The target is a GST N-terminal domain-containing protein from Atopobiaceae, and the sequence used may cover just one domain of it.

Target sequence: MATANLELFFKPSCPYCHKVLSFMDANNIKLPLHDIEADEASRERLINEGGKRQVPCLFIDGTALYESNDIIEYLKKTFGASSTGEGEKDSSTSTGGSCTIGGGCSF

The binder is an antibody Fv, with heavy-chain residues marked H: and light-chain residues marked L:, each numbered sequentially along its chain. Residues without a prefix belong to the target.

Starting sequence: VH: EVQLQQSGPELVRPGASMKISCKASGYTITDYYMNWVKQSHGKNLEWIGLIFEKIDDISYNQKFKGKATLTVDKSSSTAYMELLSLTSEDSAVYYCARDKDPEFLTSYLAYWGQGTTLTVSS VL: QAVVTQESALTTSPGETVTLTCRSSTGAITTSSLLNWVQEKPDHLFTGLIGGTSNRMPGVPARFSGSLIGDKAALTITGAQTEDEAIYFCALWHRTLLVFGGGTKLTVL

The two are predicted to dock like this:
């Protein structure tokens, strides 16, 4: 099977970003990470290529996937990871959440 | 006024488990990150993990994964940390600490509990 | 493994200005860093002082200020008081891990 080219764009203060990153750490998932607060080039790429100006954003062969739980589900399927990560409860159908580049989050 | 009141000191045997409580008052416990911190030898601080109930973000320092379990009980406004399979290396003072800002991860540990001393002895 | 480094001890006198520093092994501390200064007084009394580069937390005396000096974070006490004798920690977020410095024992004589 061909493996997708994956990159995750995030912001450190974003709760939904932290949830995705913590899921990756718990399942030993490693992929390129782009901190849009620390790196202006990463911020500009997200703005120009992402389409929604929000984080977390997973690029899958250059196509953006948003929403924390949708990203986590994609990573589970792609890496064969379990749902033993500590960030998930009985909210089984939610897409998750995002924060805008400017800081507002969808709760 | 924000206050974090922790459970009292504990003396336990190796291999046991124990649960430390952190009762929050003056705010809604589910709206803030709650952090847990270990202090060894009266000085060294290690971050154990955090819980943010509103979005089910429960995250651990890899060093403490499998050692610590974090929960929140909304009805009692209490956060808990359970420590498993205790050894003498778990002897320390443990703190809960609330992040400053509602609903954001900031590492701004503005409010701290008074600490819970755990002694693990044979 | 990320390491956060602080002076182990500093001594000052009442009325003097003293600056504590915090350095990260992973790179420069910047205005985008998630950084925190906390104070520990006897007996295990912790309070937050500064969040981010310079944001003073509610109730913290104006003599405490935060800044960046080159690649390091700095906590400055302008006009130190005897009650400022304490241990001062910085904490810095490294991806999914919050890392504390070793703490600086400040003595005010």
């Amino acid at each position: 099977m061909a493996t997708a080219n994956l990159e995750l764009f995030f912001k450190p203060s974003c709760p939904y970003c932290h949830k995705v990153l913590s899921f990756m750490d718990a399942n030993n998932i490693k992929l390129p990470l782009h901190d849009i607060e620390a790196d202006e080039a990463s911020r500009e790429r997200l703005i120009n290529e992402g389409g929604k100006r929000q984080v977390p954003c997973l690029f899958i062969d250059g196509t953006a996937l948003y929403e924390s739980n949708d990203i986590i589900e994609y990573l589970k399927k792609t890496f064969g990871a379990s749902s033993t990560g500590e960030g998930e409860k009985d909210s089984s159908t939610s897409t998750g959440g995002s924060c805008t580049i400017g800081g507002g989050c969808s709760f | 006024e924000v206050q974090l009141q922790q459970s009292g000191p504990e003396l336990v045997r190796p291999g046991a488990s124990m649960k430390i409580s952190c009762k929050a008052s003056g705010y809604t416990i589910t709206d803030y990150y709650m952090n847990w911190v270990k202090q060894s030898h009266g000085k060294n601080l290690e971050w154990i993990g955090l819980i943010f109930e509103k979005i089910d973000d429960i995250s651990y320092n890899q060093k403490f994964k499998g050692k610590a379990t974090l929960t929140v009980d909304k009805s009692s406004s209490t956060a808990y940390m359970e420590l498993l399979s205790l050894t003498s290396e778990d002897s320390a003072v443990y703190y809960c600490a609330r992040d400053k800002d509602p609903e954001f991860l900031t590492s701004y540990l503005a409010y701290w509990g008074q600490g819970t001393t755990l002694t693990v002895s044979s | 493994q990320a390491v956060v480094t602080q002076e182990s001890a500093l001594t000052t006198s009442p009325g003097e200005t003293v600056t504590l520093t915090c350095r990260s092994s992973t790179g420069a501390i910047t205005t985008s860093s998630l950084l925190n200064w906390v104070q520990e007084k006897p007996d295990h009394l912790f309070t937050g002082l500064i969040g981010g580069t310079s944001n003073r937390m509610p109730g913290v005396p104006a003599r405490f200020s935060g800044s960046l000096i080159g690649d390091k974070a700095a906590l400055t006490i302008t006009g130190a008081q005897t009650e400022d004798e304490a241990i001062y920690f910085c904490a810095l977020w490294h991806r999914t891990l919050l890392v504390f410095g070793g703490g600086t024992k400040l003595t005010v004589l």

The site centres on a helix carrying Pro15, Tyr16, His18, Lys19, Leu21, Ser22 and Asp25, flanked by Pro12 and Ser13 in a loop and by the C-terminal tail, which ends at Phe107. Initially, CDR-H2 lies along the helix, CDR-H3 reaches Ser13 and the tail, and CDR-L3 meets His18, Leu21 and Asp25. All structures and outcomes here are computed predictions, so real binding may differ.

Each mutant is compared with the parent sequence, the best design up to that point.

## Mutant 1

H:F104K is expected to be a stronger binder than the starting design. H:Phe104, in CDR-H3, rests against Gly103 and Cys105 in the target's tail, whereas the lysine only grazes Ser13 and Pro15. A glycine-rich tail may be too mobile to reward a large hydrophobic ring, though the contacts alone do not explain the gain. This mutant becomes the parent sequence.

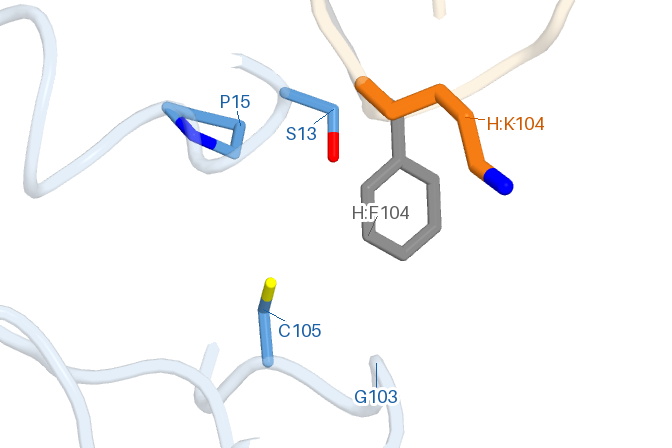
H:F104K near Ser13, Pro15, Gly103 and Cys105, with the old side chain in gray, the new one in orange and target residues in blue. These views use one predicted model apiece and draw its polar contacts as dashes; a bond that most other predictions lack is treated as absent in the text.

## Mutant 2

With H:Y33W + H:K54P + H:K100D + L:T96I, the Fv is expected to be a much weaker binder. In the parent, H:Tyr33 sits against Pro15, H:Lys54 against Phe107, and L:Thr96 touches Leu21 and hydrogen-bonds to Asp25; H:Lys100 has no lasting target contact. The mutant cannot be placed reliably. Isoleucine lacks threonine's hydroxyl and proline restricts the backbone, but neither can be singled out as the cause.

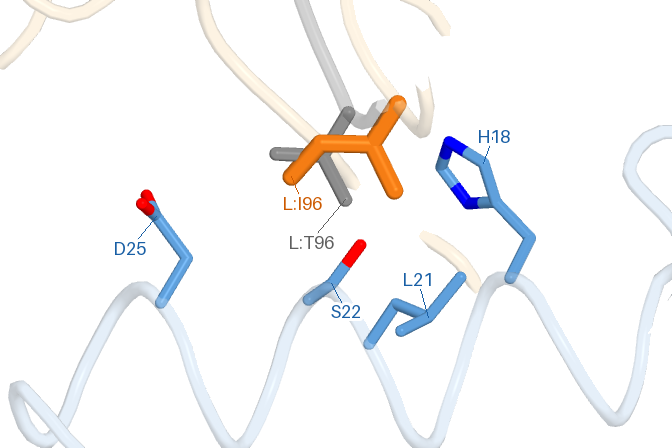
L:T96I beside His18, Leu21, Ser22 and Asp25.

## Mutant 3

H:D57L leaves predicted binding about the same. In CDR-H2, H:Asp57 hydrogen-bonds to His18 and lies against His18 and Lys19. Leucine keeps the packing, while H:Ser59 takes over hydrogen bonding to His18. Nearby, H:Leu50 and H:Leu105 lose touch with His18, and H:Leu105 gives up its backbone bond to Ser13 while meeting Gly103. These exchanges appear to balance, and the parent is kept.

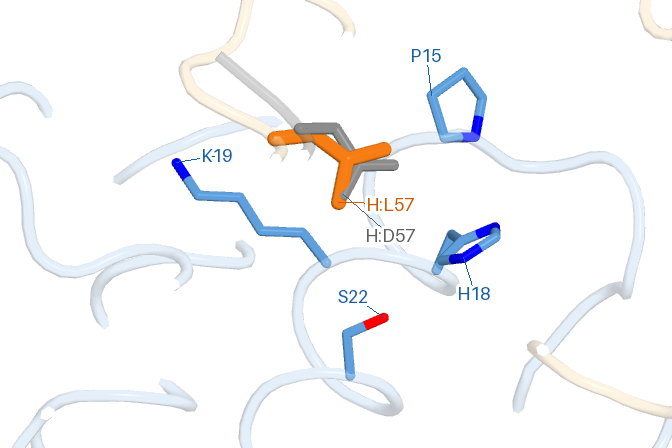
H:D57L with Pro15, His18, Lys19 and Ser22.

## Mutant 4

H:Y33L + H:F52V + H:D56F + L:R95K is expected to bind far more weakly, and no dependable complex emerges. The parent's H:Tyr33 and H:Phe52 both cover Pro15, with H:Phe52 also meeting Phe107. H:Asp56 is peripheral, and L:Arg95 leans on Leu33. Aromatic rings stack well on proline, so losing both could be costly, although the other mutations may contribute.

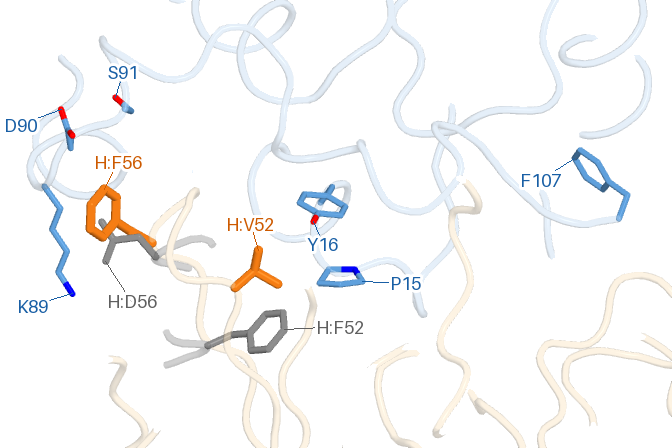
H:D56F and H:F52V near Pro15, Tyr16, Lys89, Asp90 and Phe107.

## Mutant 5

A much weaker binder is expected from H:K54Y + H:D56E + H:L105D + L:R95H. The Fv shifts on the target. H:Tyr54 preserves the Phe107 contact and H:Glu56 reaches Lys89, but L:His95 only brushes His18 and Leu33. H:Leu105 had packed against Ser13 and His18 and formed a backbone hydrogen bond with Ser13; aspartate hardly reaches Ser13. A charge may be unwelcome there, but this combination cannot establish that.

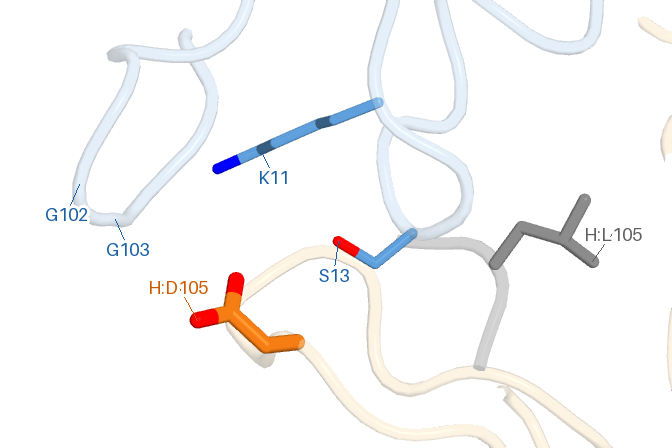
H:L105D near Lys11, Ser13, Gly102 and Gly103, with the parent laid onto the mutant's pose.

## Mutant 6

H:I55A + H:D57N + H:K104Y + H:L105S is also expected to be a far weaker binder, with no trustworthy pose. H:Ile55 normally nestles among Pro15, Tyr16 and Phe107, its backbone bonded to Lys19, and alanine would fill much less of that hydrophobic space. The other mutations alter the His18 and Ser13 contacts and return a ring to H:104, so the cause remains unresolved.

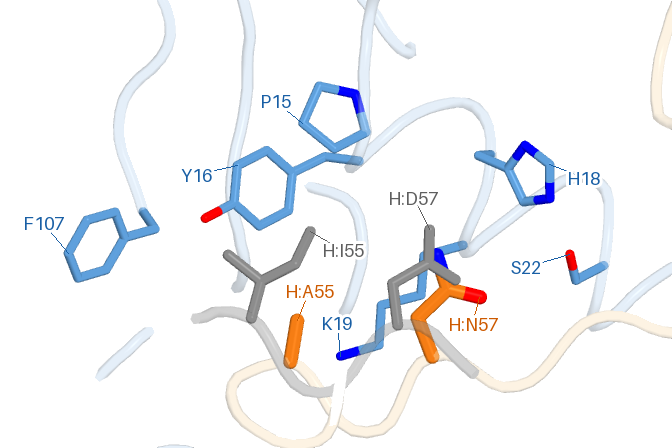
H:I55A and H:D57N among Pro15, Tyr16, His18, Lys19, Ser22 and Phe107.

## Mutant 7

H:L50Y makes for a much weaker predicted binder. H:Leu50 packs against His18, and tyrosine hydrogen-bonds to it instead, while H:Asp56 gains a salt bridge with Lys89. However, H:Asp57 loses its hold on His18, and H:Ser59 its bond to Ser22. The larger ring probably disturbs its neighbours, showing how a new hydrogen bond can cost more than it brings.

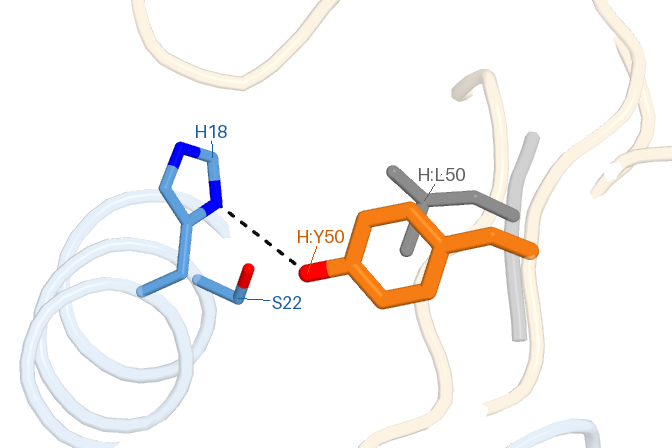
H:L50Y next to His18 and Ser22.

## Mutant 8

For H:K54L + H:D57G + H:S59Y + L:R95Y, the expectation is much weaker binding. The original residues touch Phe107, His18 and Lys19, Ser22, and Leu33, respectively, and the mutant's placement is too uncertain to assign new contacts. Glycine removes a side chain from the helix face while tyrosine adds bulk beside it; either, or the other mutations, could be responsible.

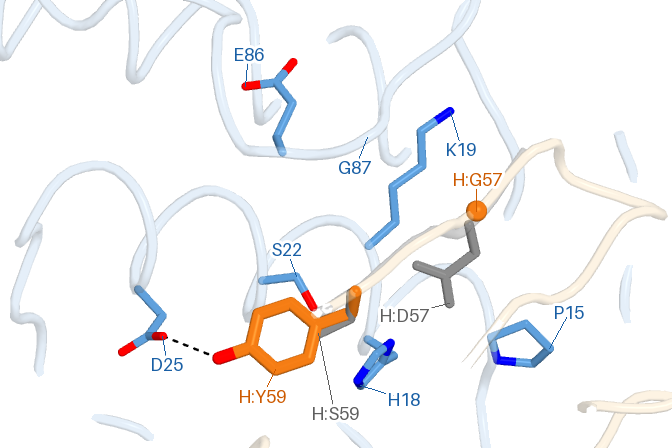
H:S59Y and H:D57G near Pro15, His18, Lys19, Ser22 and Asp25.

## Mutant 9

H:L50H is expected to be a far weaker binder than the parent. Histidine lies against His18 just as leucine does, so the contacts offer no clear explanation. Together with the tyrosine result, this suggests that a polar aromatic ring suits the space less well than an aliphatic side chain.

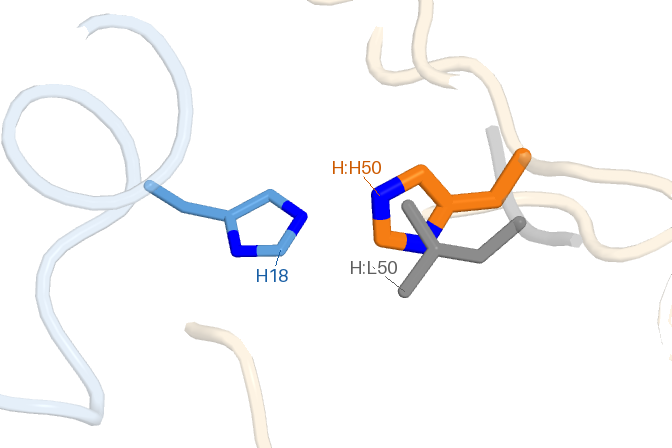
H:L50H beside His18.

## Mutant 10

H:D56E is expected to bind about as well as the parent. Aspartate at this edge of CDR-H2 only skims Lys19, Lys89 and Asp90; glutamate does likewise and also brushes Glu88. Lengthening a peripheral side chain without changing its charge seems to matter little, and the mutation is not retained.

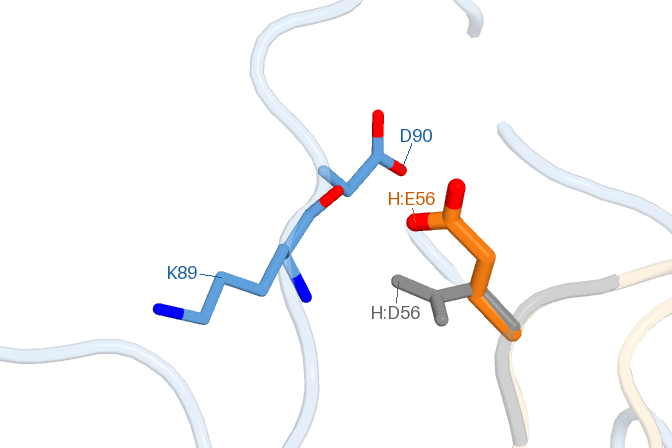
H:D56E near Lys89 and Asp90.

## Mutant 11

H:S59D is expected to yield a much weaker binder. H:Ser59 hydrogen-bonds to Ser22, and with aspartate in its place the complex is no longer predicted with confidence. A carboxylate is larger than a hydroxyl and harder to strip of water, which may be a problem this close to the helix.

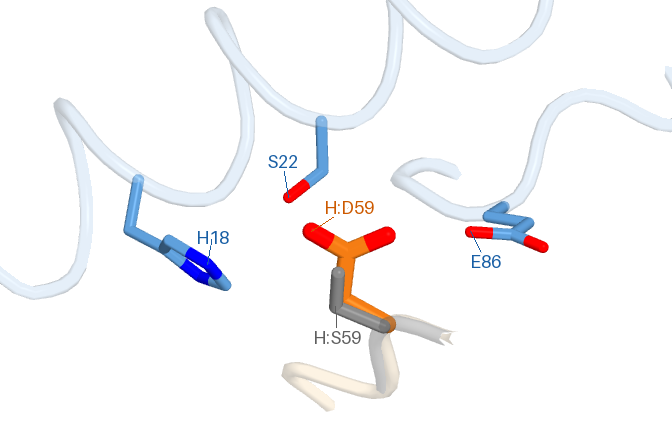
H:S59D near His18, Ser22 and Glu86, with the mutant laid onto the parent's pose.

## Mutant 12

Much weaker binding is likewise expected for H:S59R. The serine that bonds to Ser22 gives way to a long, positive side chain, and no convincing pose results. Since both charges fare badly, the position probably needs something small and neutral.

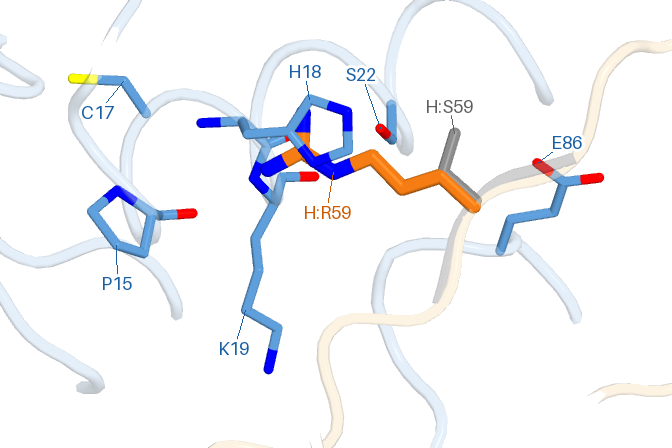
H:S59R near Pro15, His18, Lys19 and Ser22, with the mutant laid onto the parent's pose.

## Mutant 13

H:D57L + L:S33N + L:L35A + L:R95I is expected to be a stronger binder. H:Leu57 again packs against His18 and Lys19. In CDR-L3, L:Ile95 trades arginine's Leu33 contact for Phe10 and Leu21, a hydrophobic patch well matched to a branched, nonpolar side chain. The mutated CDR-L1 residues make no steady target contact before or after, but their neighbours gain: L:Ser32 hydrogen-bonds to Asp35 and L:Leu34 meets Ser13. Meanwhile, L:Thr96 lets go of Asp25, and H:Leu50 of His18.

H:D57L alone made little difference, which suggests that the light-chain mutations matter, separately or in concert with it. All four are carried into the new parent sequence.

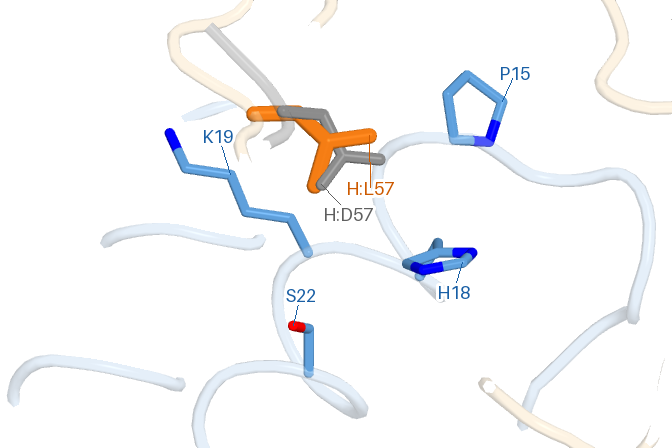
H:D57L facing Pro15, His18, Lys19 and Ser22.

## Mutant 14

L:W93L is expected to be neither stronger nor weaker as a binder. L:Trp93, in CDR-L3, rests on His18, whereas leucine only just reaches Pro12, and L:Ile95 slips away from Phe10. These losses carry no evident penalty, perhaps because other residues still hold His18. The parent keeps its tryptophan.

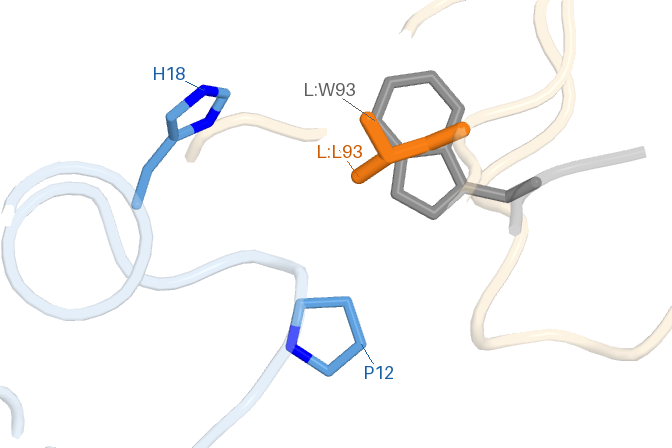
L:W93L near Pro12 and His18.

## Mutant 15

Predicted binding is essentially unchanged by H:L105N. Leucine touches Ser13 in the current parent, and asparagine keeps that contact while adding a hydrogen bond involving the backbone. The bond may simply repay the cost of taking a polar group out of water. Leucine stays.

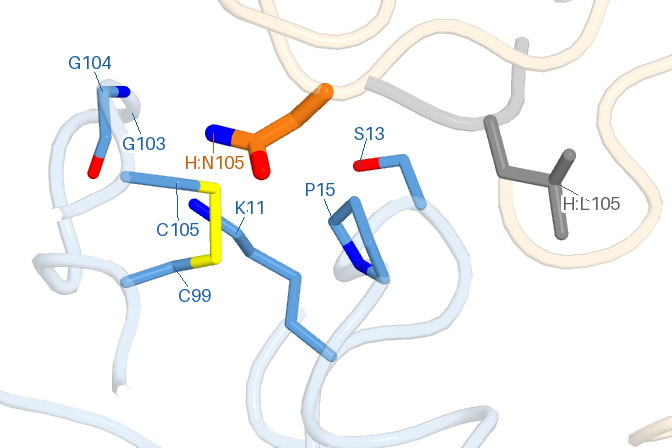
H:L105N near Lys11, Ser13, Pro15 and Gly103, with the parent laid onto the mutant's pose.

## Mutant 16

H:L57Q is expected to be a weaker binder. Leucine lies against both His18 and Lys19, but glutamine keeps only Lys19, and L:Leu34 also loses Ser13. Aspartate and leucine, which performed alike earlier, both engage His18, so that contact may matter more than polarity as such. The parent is unchanged.

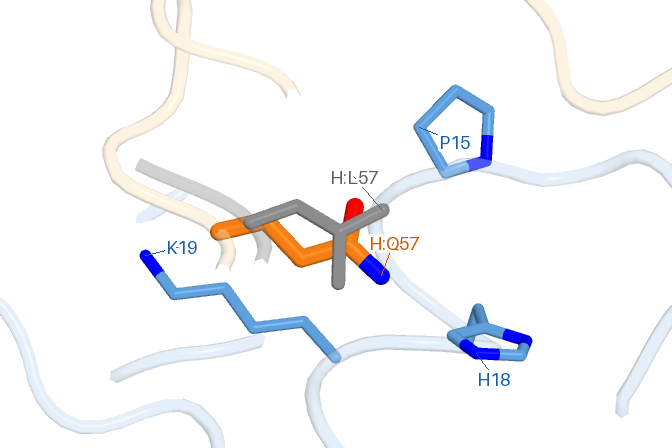
H:L57Q with Pro15, His18 and Lys19.

## Mutant 17

H:S59R, now made in the current parent, is again expected to be a much weaker binder. Here serine hydrogen-bonds to both His18 and Ser22. Arginine sacrifices those bonds, leans on Ser22 and forms a salt bridge with Asp25, while H:Ile55 gains packing against Lys19. The salt bridge apparently cannot replace the close fit of a small hydroxyl.

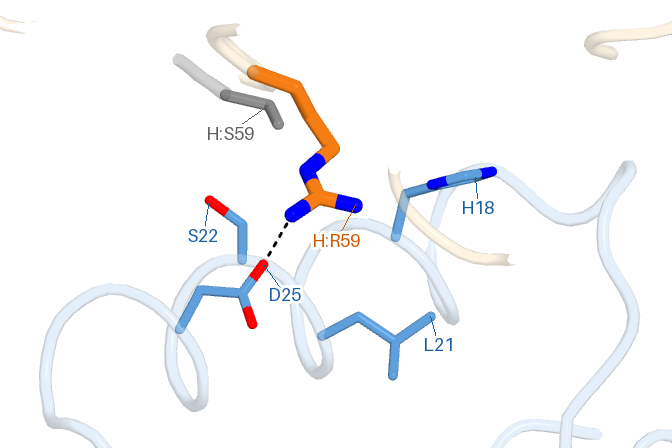
H:S59R beside His18, Leu21, Ser22 and Asp25.

## Mutant 18

H:F52Y is expected to be a comparable binder. Both rings sit against Pro15 and Phe107, and the added hydroxyl finds no hydrogen-bonding partner on the target. The shared aromatic ring probably does the work, and phenylalanine is retained.

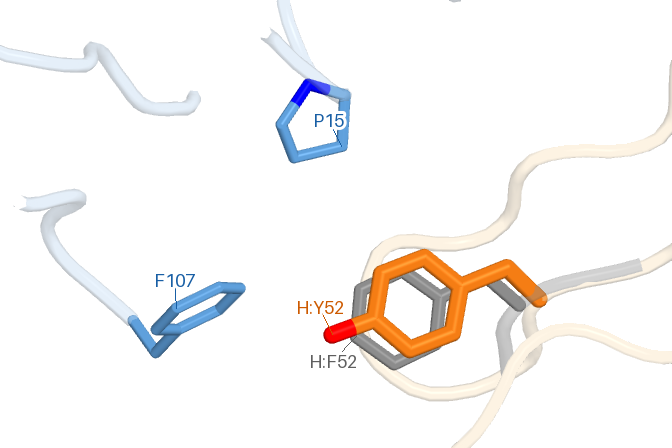
H:F52Y with Pro15 and Phe107.

## The final design

The best design is mutant 13, which differs from the start by H:D57L + H:F104K + L:S33N + L:L35A + L:R95I. It is expected to be a much stronger binder than the starting Fv, and its interface is predicted with confidence.

Final sequence: VH: EVQLQQSGPELVRPGASMKISCKASGYTITDYYMNWVKQSHGKNLEWIGLIFEKIDLISYNQKFKGKATLTVDKSSSTAYMELLSLTSEDSAVYYCARDKDPEKLTSYLAYWGQGTTLTVSS VL: QAVVTQESALTTSPGETVTLTCRSSTGAITTSNLANWVQEKPDHLFTGLIGGTSNRMPGVPARFSGSLIGDKAALTITGAQTEDEAIYFCALWHITLLVFGGGTKLTVL

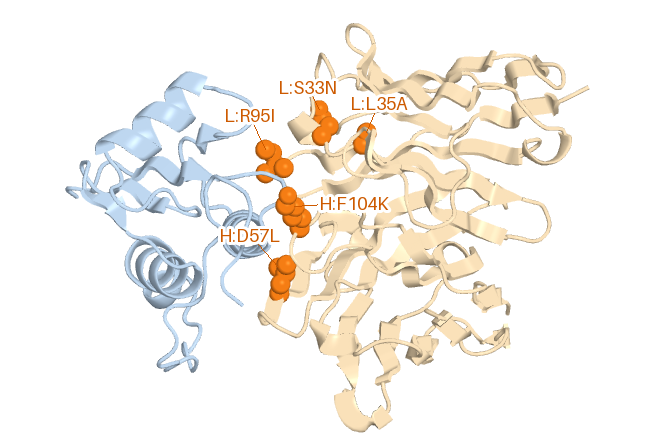
The final complex, with the target in pale blue, the binder in pale orange and side chains that differ from the start as orange spheres.

## What the target wants

The predictions favor hydrophobic cover over Pro15, Tyr16 and Phe107, supplied by H:Tyr33, H:Phe52 and H:Ile55, with H:Lys54 alongside. Phenylalanine and tyrosine serve equally at H:52; the other positions were changed only in combinations, so their individual needs are less certain.

Along the helix, they favor a small hydroxyl at H:59 bonding to His18 and Ser22, a residue at H:57 that engages His18, as leucine or aspartate does, and leucine at H:50, even though it ends up without direct target contact. Lysine is preferred to phenylalanine at H:104. In the light chain, the favored arrangement has L:Ile95 against Phe10 and Leu21, L:Ser32 bonded to Asp35 and L:Leu34 against Pro12 and Ser13, features that are supported only as a group.

There is room for glutamate at H:56, asparagine at H:105 and leucine at L:93, without predicted benefit. The predictions argue against charged or bulky residues at H:59, polar rings at H:50 and glutamine at H:57. On this surface, a new hydrogen bond or salt bridge appears to be a poor trade if it disturbs the fit around His18 and Ser22.